Engineer: The target is bacteriophage lambda head decoration protein D, from Desulfoluna: MQQMIKHGDVIKDRAFLGDHPVITMSGILKQGRAYVAGEVLGQVTADKKLTGLAPAASDGTQAAMAILAGDVDATASDEPCVIVAHAEAVAEGLVWPEGITAVQKAAAVAQLQAVGIYVK

The starting minibinder is: SINYREVEVTVELSDGSEKTVTFYISEDGNDYYSEDEYISLTKVKDVFYLLLRDDGKSYLYKLEGLQ

Analyst: All structures and binding effects here are predicted, not measured.

Engineer: What does E to M at position 18 do? Binder E18 only brushes target I5.

Analyst: The variant ranks about level, so the starting design remains the template. M18 rests against target H7, with no evident benefit.

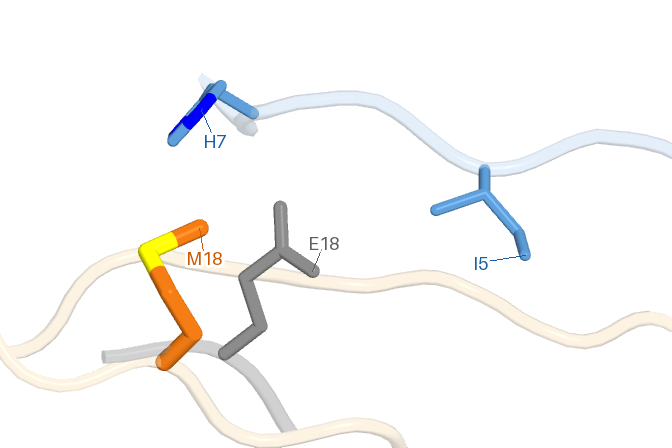
E to M at position 18, with the old side chain gray, the new one orange, and target I5 and H7 blue. Each close-up shows one of several predicted models, with close polar atoms joined by dashes; only those that persist from model to model count as bonds in the text.

Engineer: And K to G at position 43 with E to M at 64? K43 grazes target S26, and E64's backbone hydrogen-bonds to target K6.

Analyst: Predicted affinity decreases sharply, and no reliable binding arrangement emerges. Flexible glycine may loosen the binder's fourth strand, though neither edit is isolated.

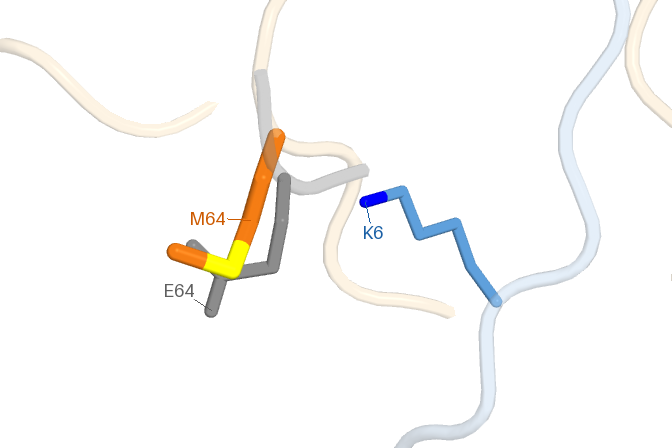
E to M at position 64, overlaid on the template's pose beside target K6.

Engineer: What about R to M at position 5, E to K at 18, Y to F at 61 and E to R at 64? R5 hydrogen-bonds to target Q2, E18 and E64 meet target I5 and K6, and Y61 has no steady partner.

Analyst: This variant ranks far lower. Its placement is too uncertain for contacts to explain why.

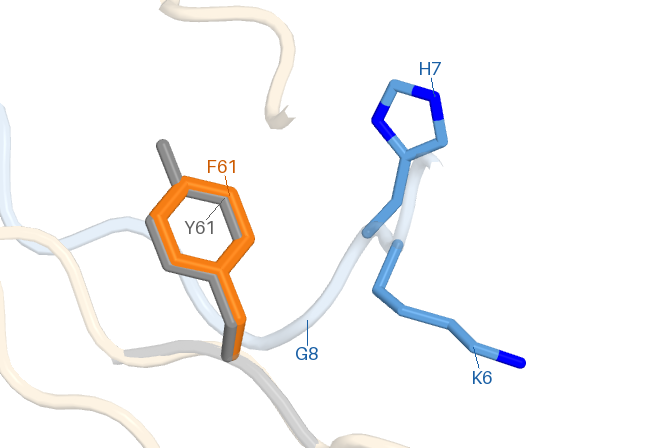
Y to F at position 61, overlaid on the template's pose near target K6, H7 and G8.

Engineer: Take E to R at position 8, T to S at 10, R to Q at 53 and L to V at 66. E8, T10 and L66 contact the target's tail between M1 and I5, while R53 hydrogen-bonds to the backbone of target G18, D19 and H20.

Analyst: Predicted affinity increases greatly, making this the template. Q53 bonds to the backbone of target G18, H20 and V22, plausibly because its amide both donates and accepts hydrogen bonds. Backbone pairing shifts, joining R8 to target Q3 and S10 to target H7, while V66 has no steady contact. Binder Y38, S58 and Y61 gain packing on target P21, R14 and G8, respectively, although some other contacts lapse. No single edit can take the credit.

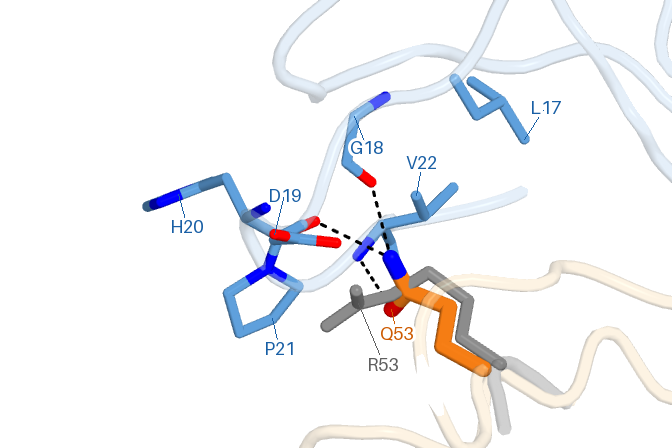
R to Q at position 53, with target L17 through V22.

Engineer: How about Q to Y at position 53 with S to W at 58? Q53 holds that target loop, and S58 lies against target R14 and L17.

Analyst: Predicted affinity is essentially unchanged, and the template stays. Y53 bonds to target D19 instead, while W58 covers target L17, P21 and V22 and bonds to G18's backbone. Tryptophan may make up for glutamine's lost grip.

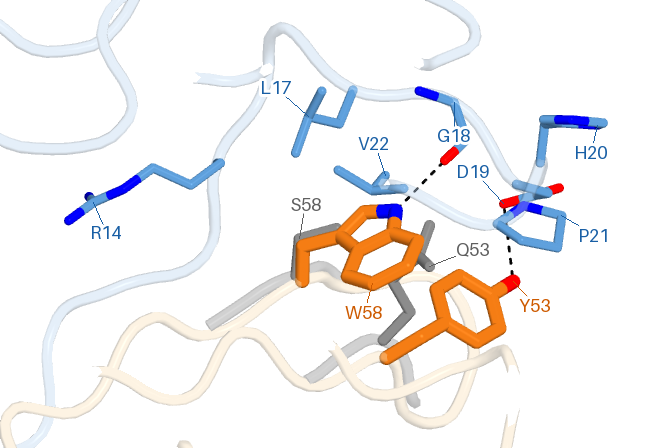
Q to Y at position 53 and S to W at 58, with target R14 and L17 through V22.

Engineer: And Y to H at position 61? Y61 sits against target G8 and V10.

Analyst: The variant ranks lower. H61 keeps target V10 but loses G8, suggesting that the smaller, more polar ring supports the tail less well.

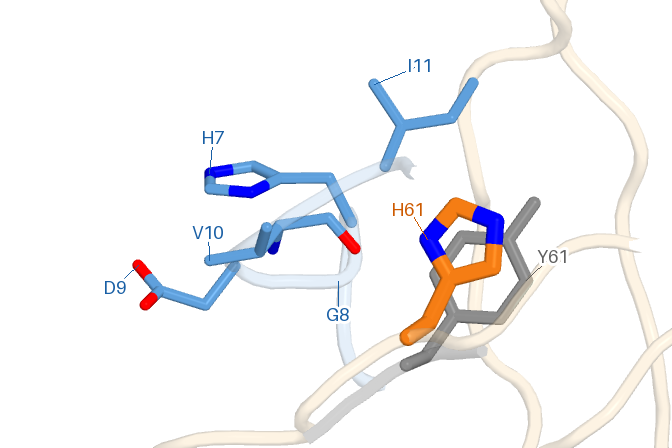
Y to H at position 61, with target H7 through I11.

Engineer: What follows from K to I at position 62? K62 skims target H7 and G8.

Analyst: Predicted affinity decreases. I62 merely grazes target G8 and D9, so the contacts offer little explanation.

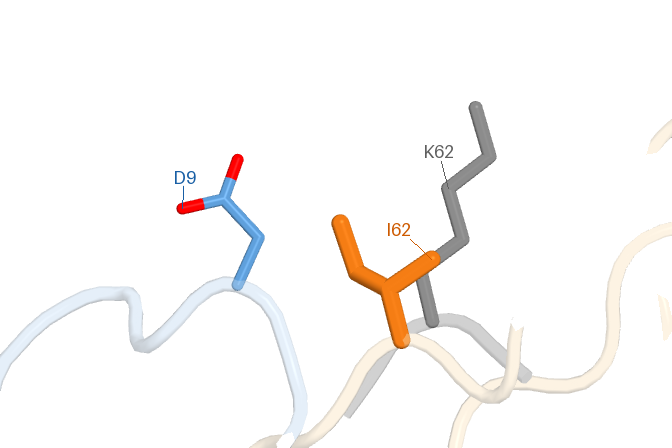
K to I at position 62, beside target D9.

Engineer: Consider S to T at position 10 and S to A at 14. S10 pairs with target H7's backbone, and S14 has no lasting contact.

Analyst: The ranking hardly moves, so the template is kept. T10 only brushes target Q3 through K6, and A14 stays free. That particular backbone pairing seems dispensable here.

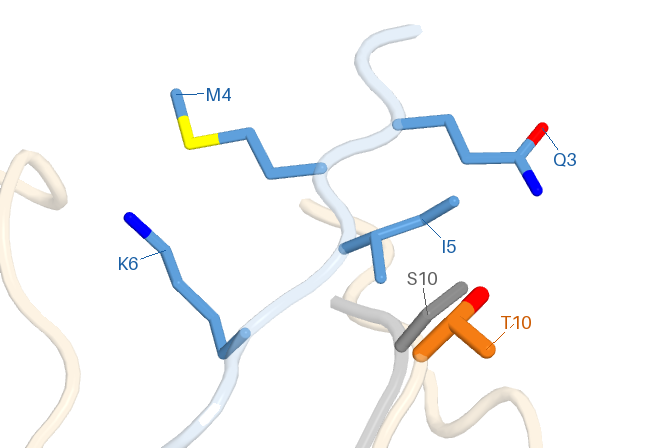
S to T at position 10, with target Q3 through K6.

Engineer: What about Q to K at position 53, where glutamine bonds to target G18, H20 and V22?

Analyst: By the model, it is less likely to bind. K53 lies along the loop but keeps only the bond to target G18, and binder Y61 loses target G8. Lysine's side chain can only donate hydrogen bonds, which probably suits this backbone less well.

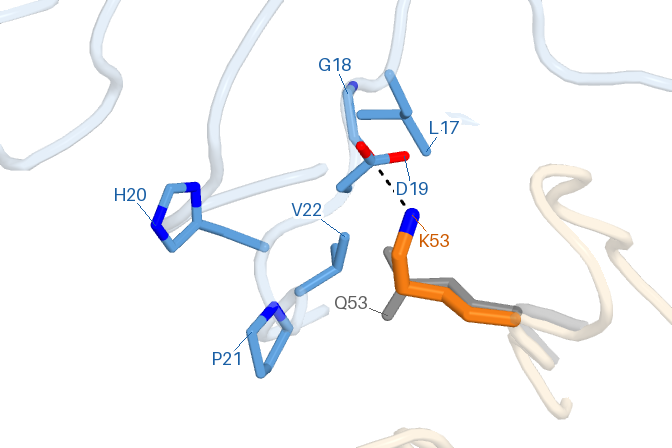
Q to K at position 53, with target L17 through V22.

Engineer: And V to F at position 44 with K to Y at 62? V44 nestles against target S26 and P80, while K62 skims the tail.

Analyst: Predicted affinity decreases steeply. F44 additionally reaches target I28 and Y62 bonds to target D9, but binder T42 loses a hydrogen bond to target M25's backbone. The bulky F44 may pry that strand away, though Y62 could contribute.

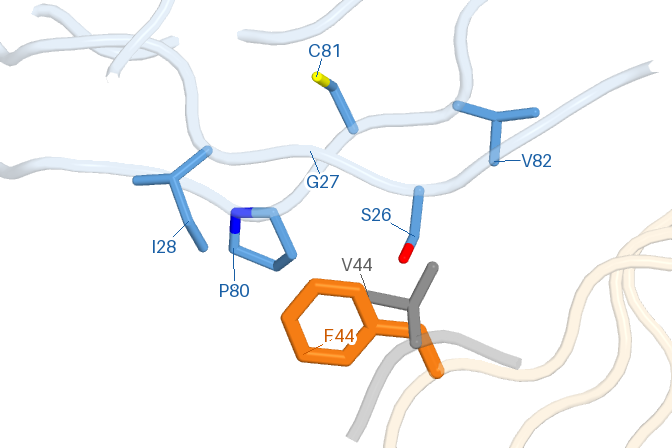
V to F at position 44, with target S26 through I28 and P80 through V82.

Engineer: How does V to A at position 44 fare with K to G at 45? Both old residues lean on target P80, and V44 also on S26.

Analyst: It ranks higher and becomes the template. A44 meets target C81, G45 scarcely reaches P80, and binder T42 gains target V82. Together, the smaller residues may let the strand settle closer.

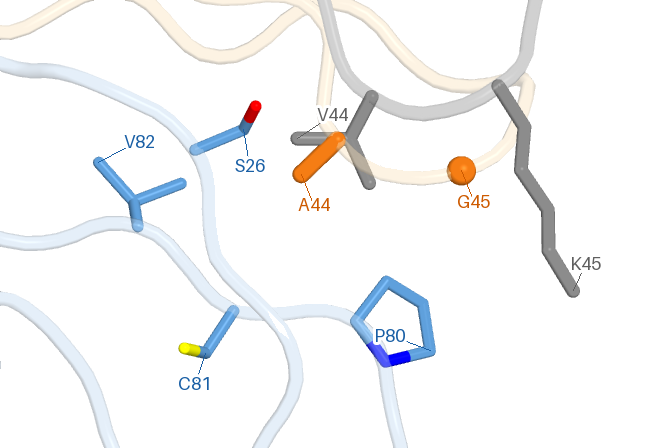
V to A at position 44 and K to G at 45, with target S26 and P80 through V82.

Engineer: What of D to H at position 54? D54 makes no steady target contact.

Analyst: Predicted affinity increases, and the edit joins the template. H54 has no steady partner either, but binder S10 and L60 gain backbone bonds to target G8 and K12, and binder K62 packs against target V10. The effect looks indirect, perhaps from removing a negative charge.

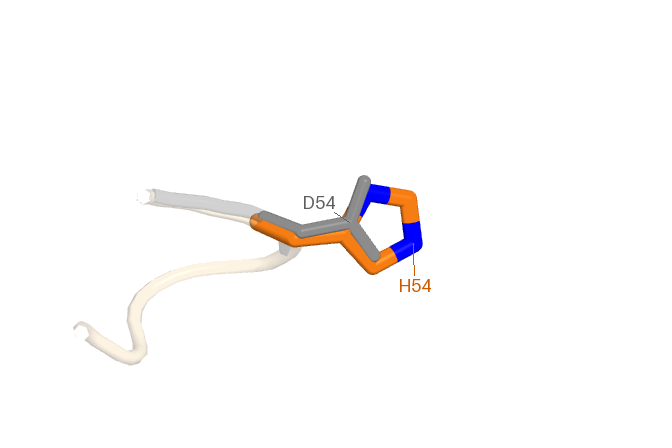
D to H at position 54, with no target residue near enough to draw.

Engineer: And S to W at position 58 with V to L at 66? S58 contacts target R14 and L17, and V66 now touches target K6.

Analyst: This one ranks lower. W58 adds target P21 and V22 and bonds to G18, while binder Q53 loses its bonds to target G18 and H20. Tryptophan may compete with glutamine for the loop, but L66, which only brushes target I5, could also matter.

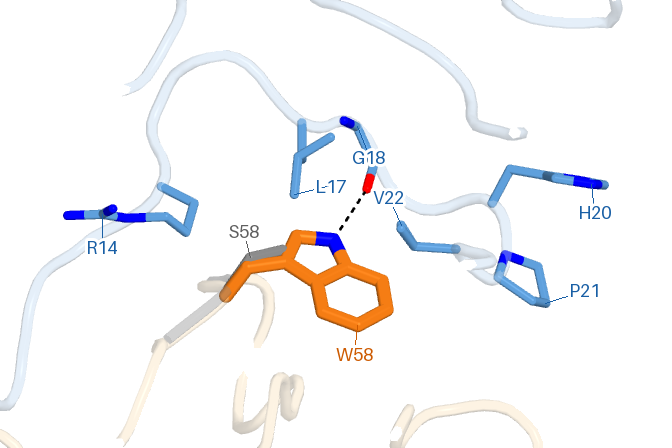
S to W at position 58, with target R14, L17, G18 and H20 through V22.

Engineer: Take L to E at position 13, E to A at 37, Y to K at 49 and G to Q at 56. In order, the old residues graze target I11, rest on P21, rest on V82 and graze D19.

Analyst: The model finds binding much less likely. E13 loses its contact, the other three keep theirs, and backbone bonds to target G8 and K12 disappear. Placing charges near nonpolar target I11 and V82 may be the cost.

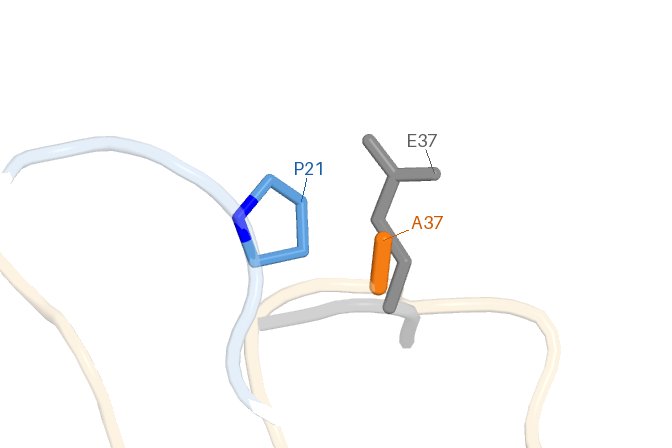
E to A at position 37, beside target P21.

Engineer: What about S to W at position 10 with K to G at 62? S10 pairs with the target backbone from K6 to G8, and K62 pairs with target D9 and touches V10.

Analyst: Predicted affinity decreases. W10 leans on target H7 without pairing, G62 disengages, and contacts with target I11 and K12 are lost. Bulk at one position and flexibility at the other probably unsettle the tail.

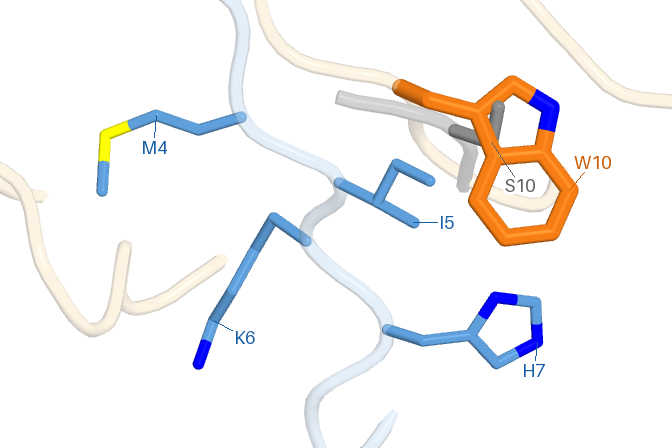
S to W at position 10, with target M4 through H7.

Engineer: And S to T at position 10, Q to Y at 53, K to N at 57 and S to T at 58? S10 and Q53 hold the target's tail and loop, K57 brushes target D13, and S58 pairs with target R14.

Analyst: The variant ranks much lower. T10 pairs with target I5 instead, Y53 trades the loop's backbone for target D19, N57 grazes target K12, and T58 loses its backbone bond. Unlike tryptophan, T58 may be too small to compensate for Y53, though the effects are entangled.

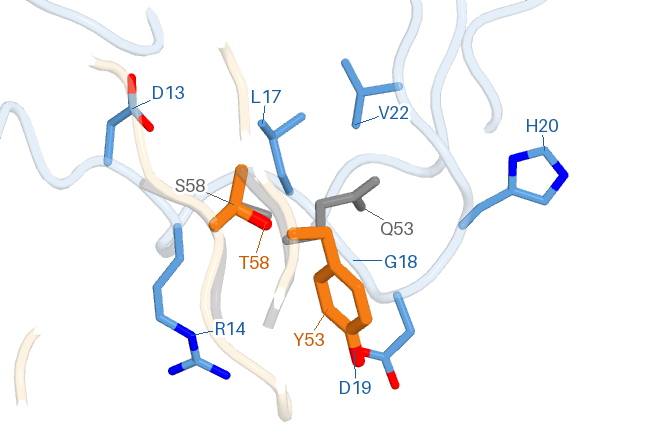
Q to Y at position 53 and S to T at 58, with target D13, R14, L17 through H20 and V22.

Engineer: How about T to Y at position 42 with Y to V at 61? T42 hydrogen-bonds to target T24 and contacts M25, S26 and V82, while Y61 supports target G8 and I11.

Analyst: Predicted affinity decreases greatly, leaving no dependable pose. Tyrosine may not fit threonine's snug site, and valine may be too short to support the tail.

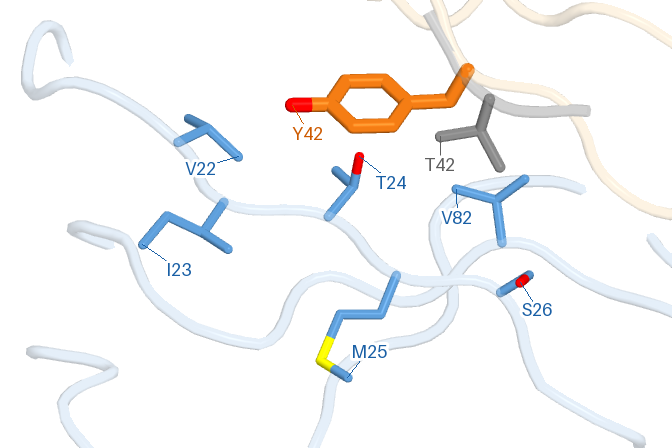
T to Y at position 42, overlaid on the template's pose with target V22 through S26 and V82.

Engineer: Consider E to D at position 12, E to K at 37, G to N at 56 and E to Y at 64. E12 and G56 skim target I11 and D19, E37 touches target P21, and E64 sits against the like-charged target D9.

Analyst: By the model, binding is far less likely. D12 meets target H7, Y64 pairs with target K6 and touches G8, and K37 and N56 keep the old partners. Binder S10 loses its bond to target G8, and binder S40 its packing on target T24. A rearranged tail may outweigh any relief of repulsion.

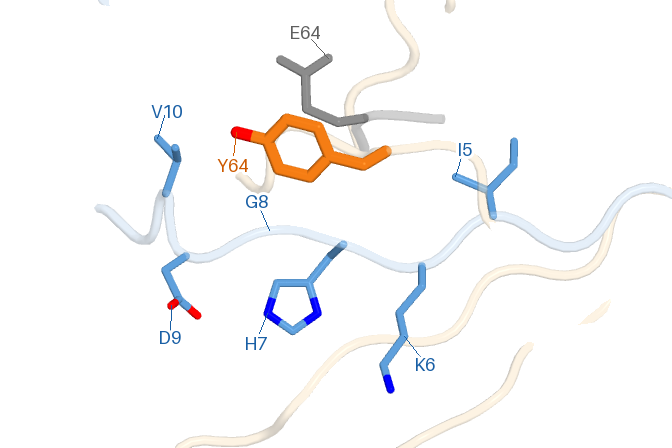
E to Y at position 64, with target I5 through V10.

Engineer: Which design ranks highest overall?

Analyst: The template carrying R8, S10, A44, G45, Q53, H54 and V66, which ranks far above the start: SINYREVRVSVELSDGSEKTVTFYISEDGNDYYSEDEYISLTKAGDVFYLLLQHDGKSYLYKLEGVQ

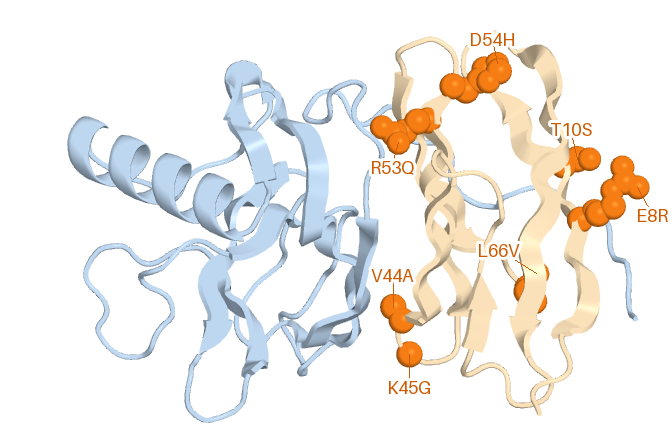
The final complex, with the target pale blue, the binder pale orange and side chains that differ from the start as orange spheres.

Engineer: What does this target want from a binder?

Analyst: The predictions favor backbone pairing along the target's tail, from M4 to R14, through binder R8, S10, S58, L60 and K62. Tyrosine is preferred over histidine at binder position 61, lysine over isoleucine at 62, and histidine over aspartate at 54, apparently indirectly. The target's G18 to V22 loop suits an amide, binder Q53. Against the target's strands, the favored binder has small hydroxyl side chains at 40 and 42, nonpolar packing from Y49 and L51, and little bulk at 44 and 45.

The predictions discourage lysine at binder position 53. Less certainly, since these edits come in groups, they also discourage large rings at 10, 42 or 44, glycine at 43 or 62, charges at 13 or 49, and W58 alongside Q53.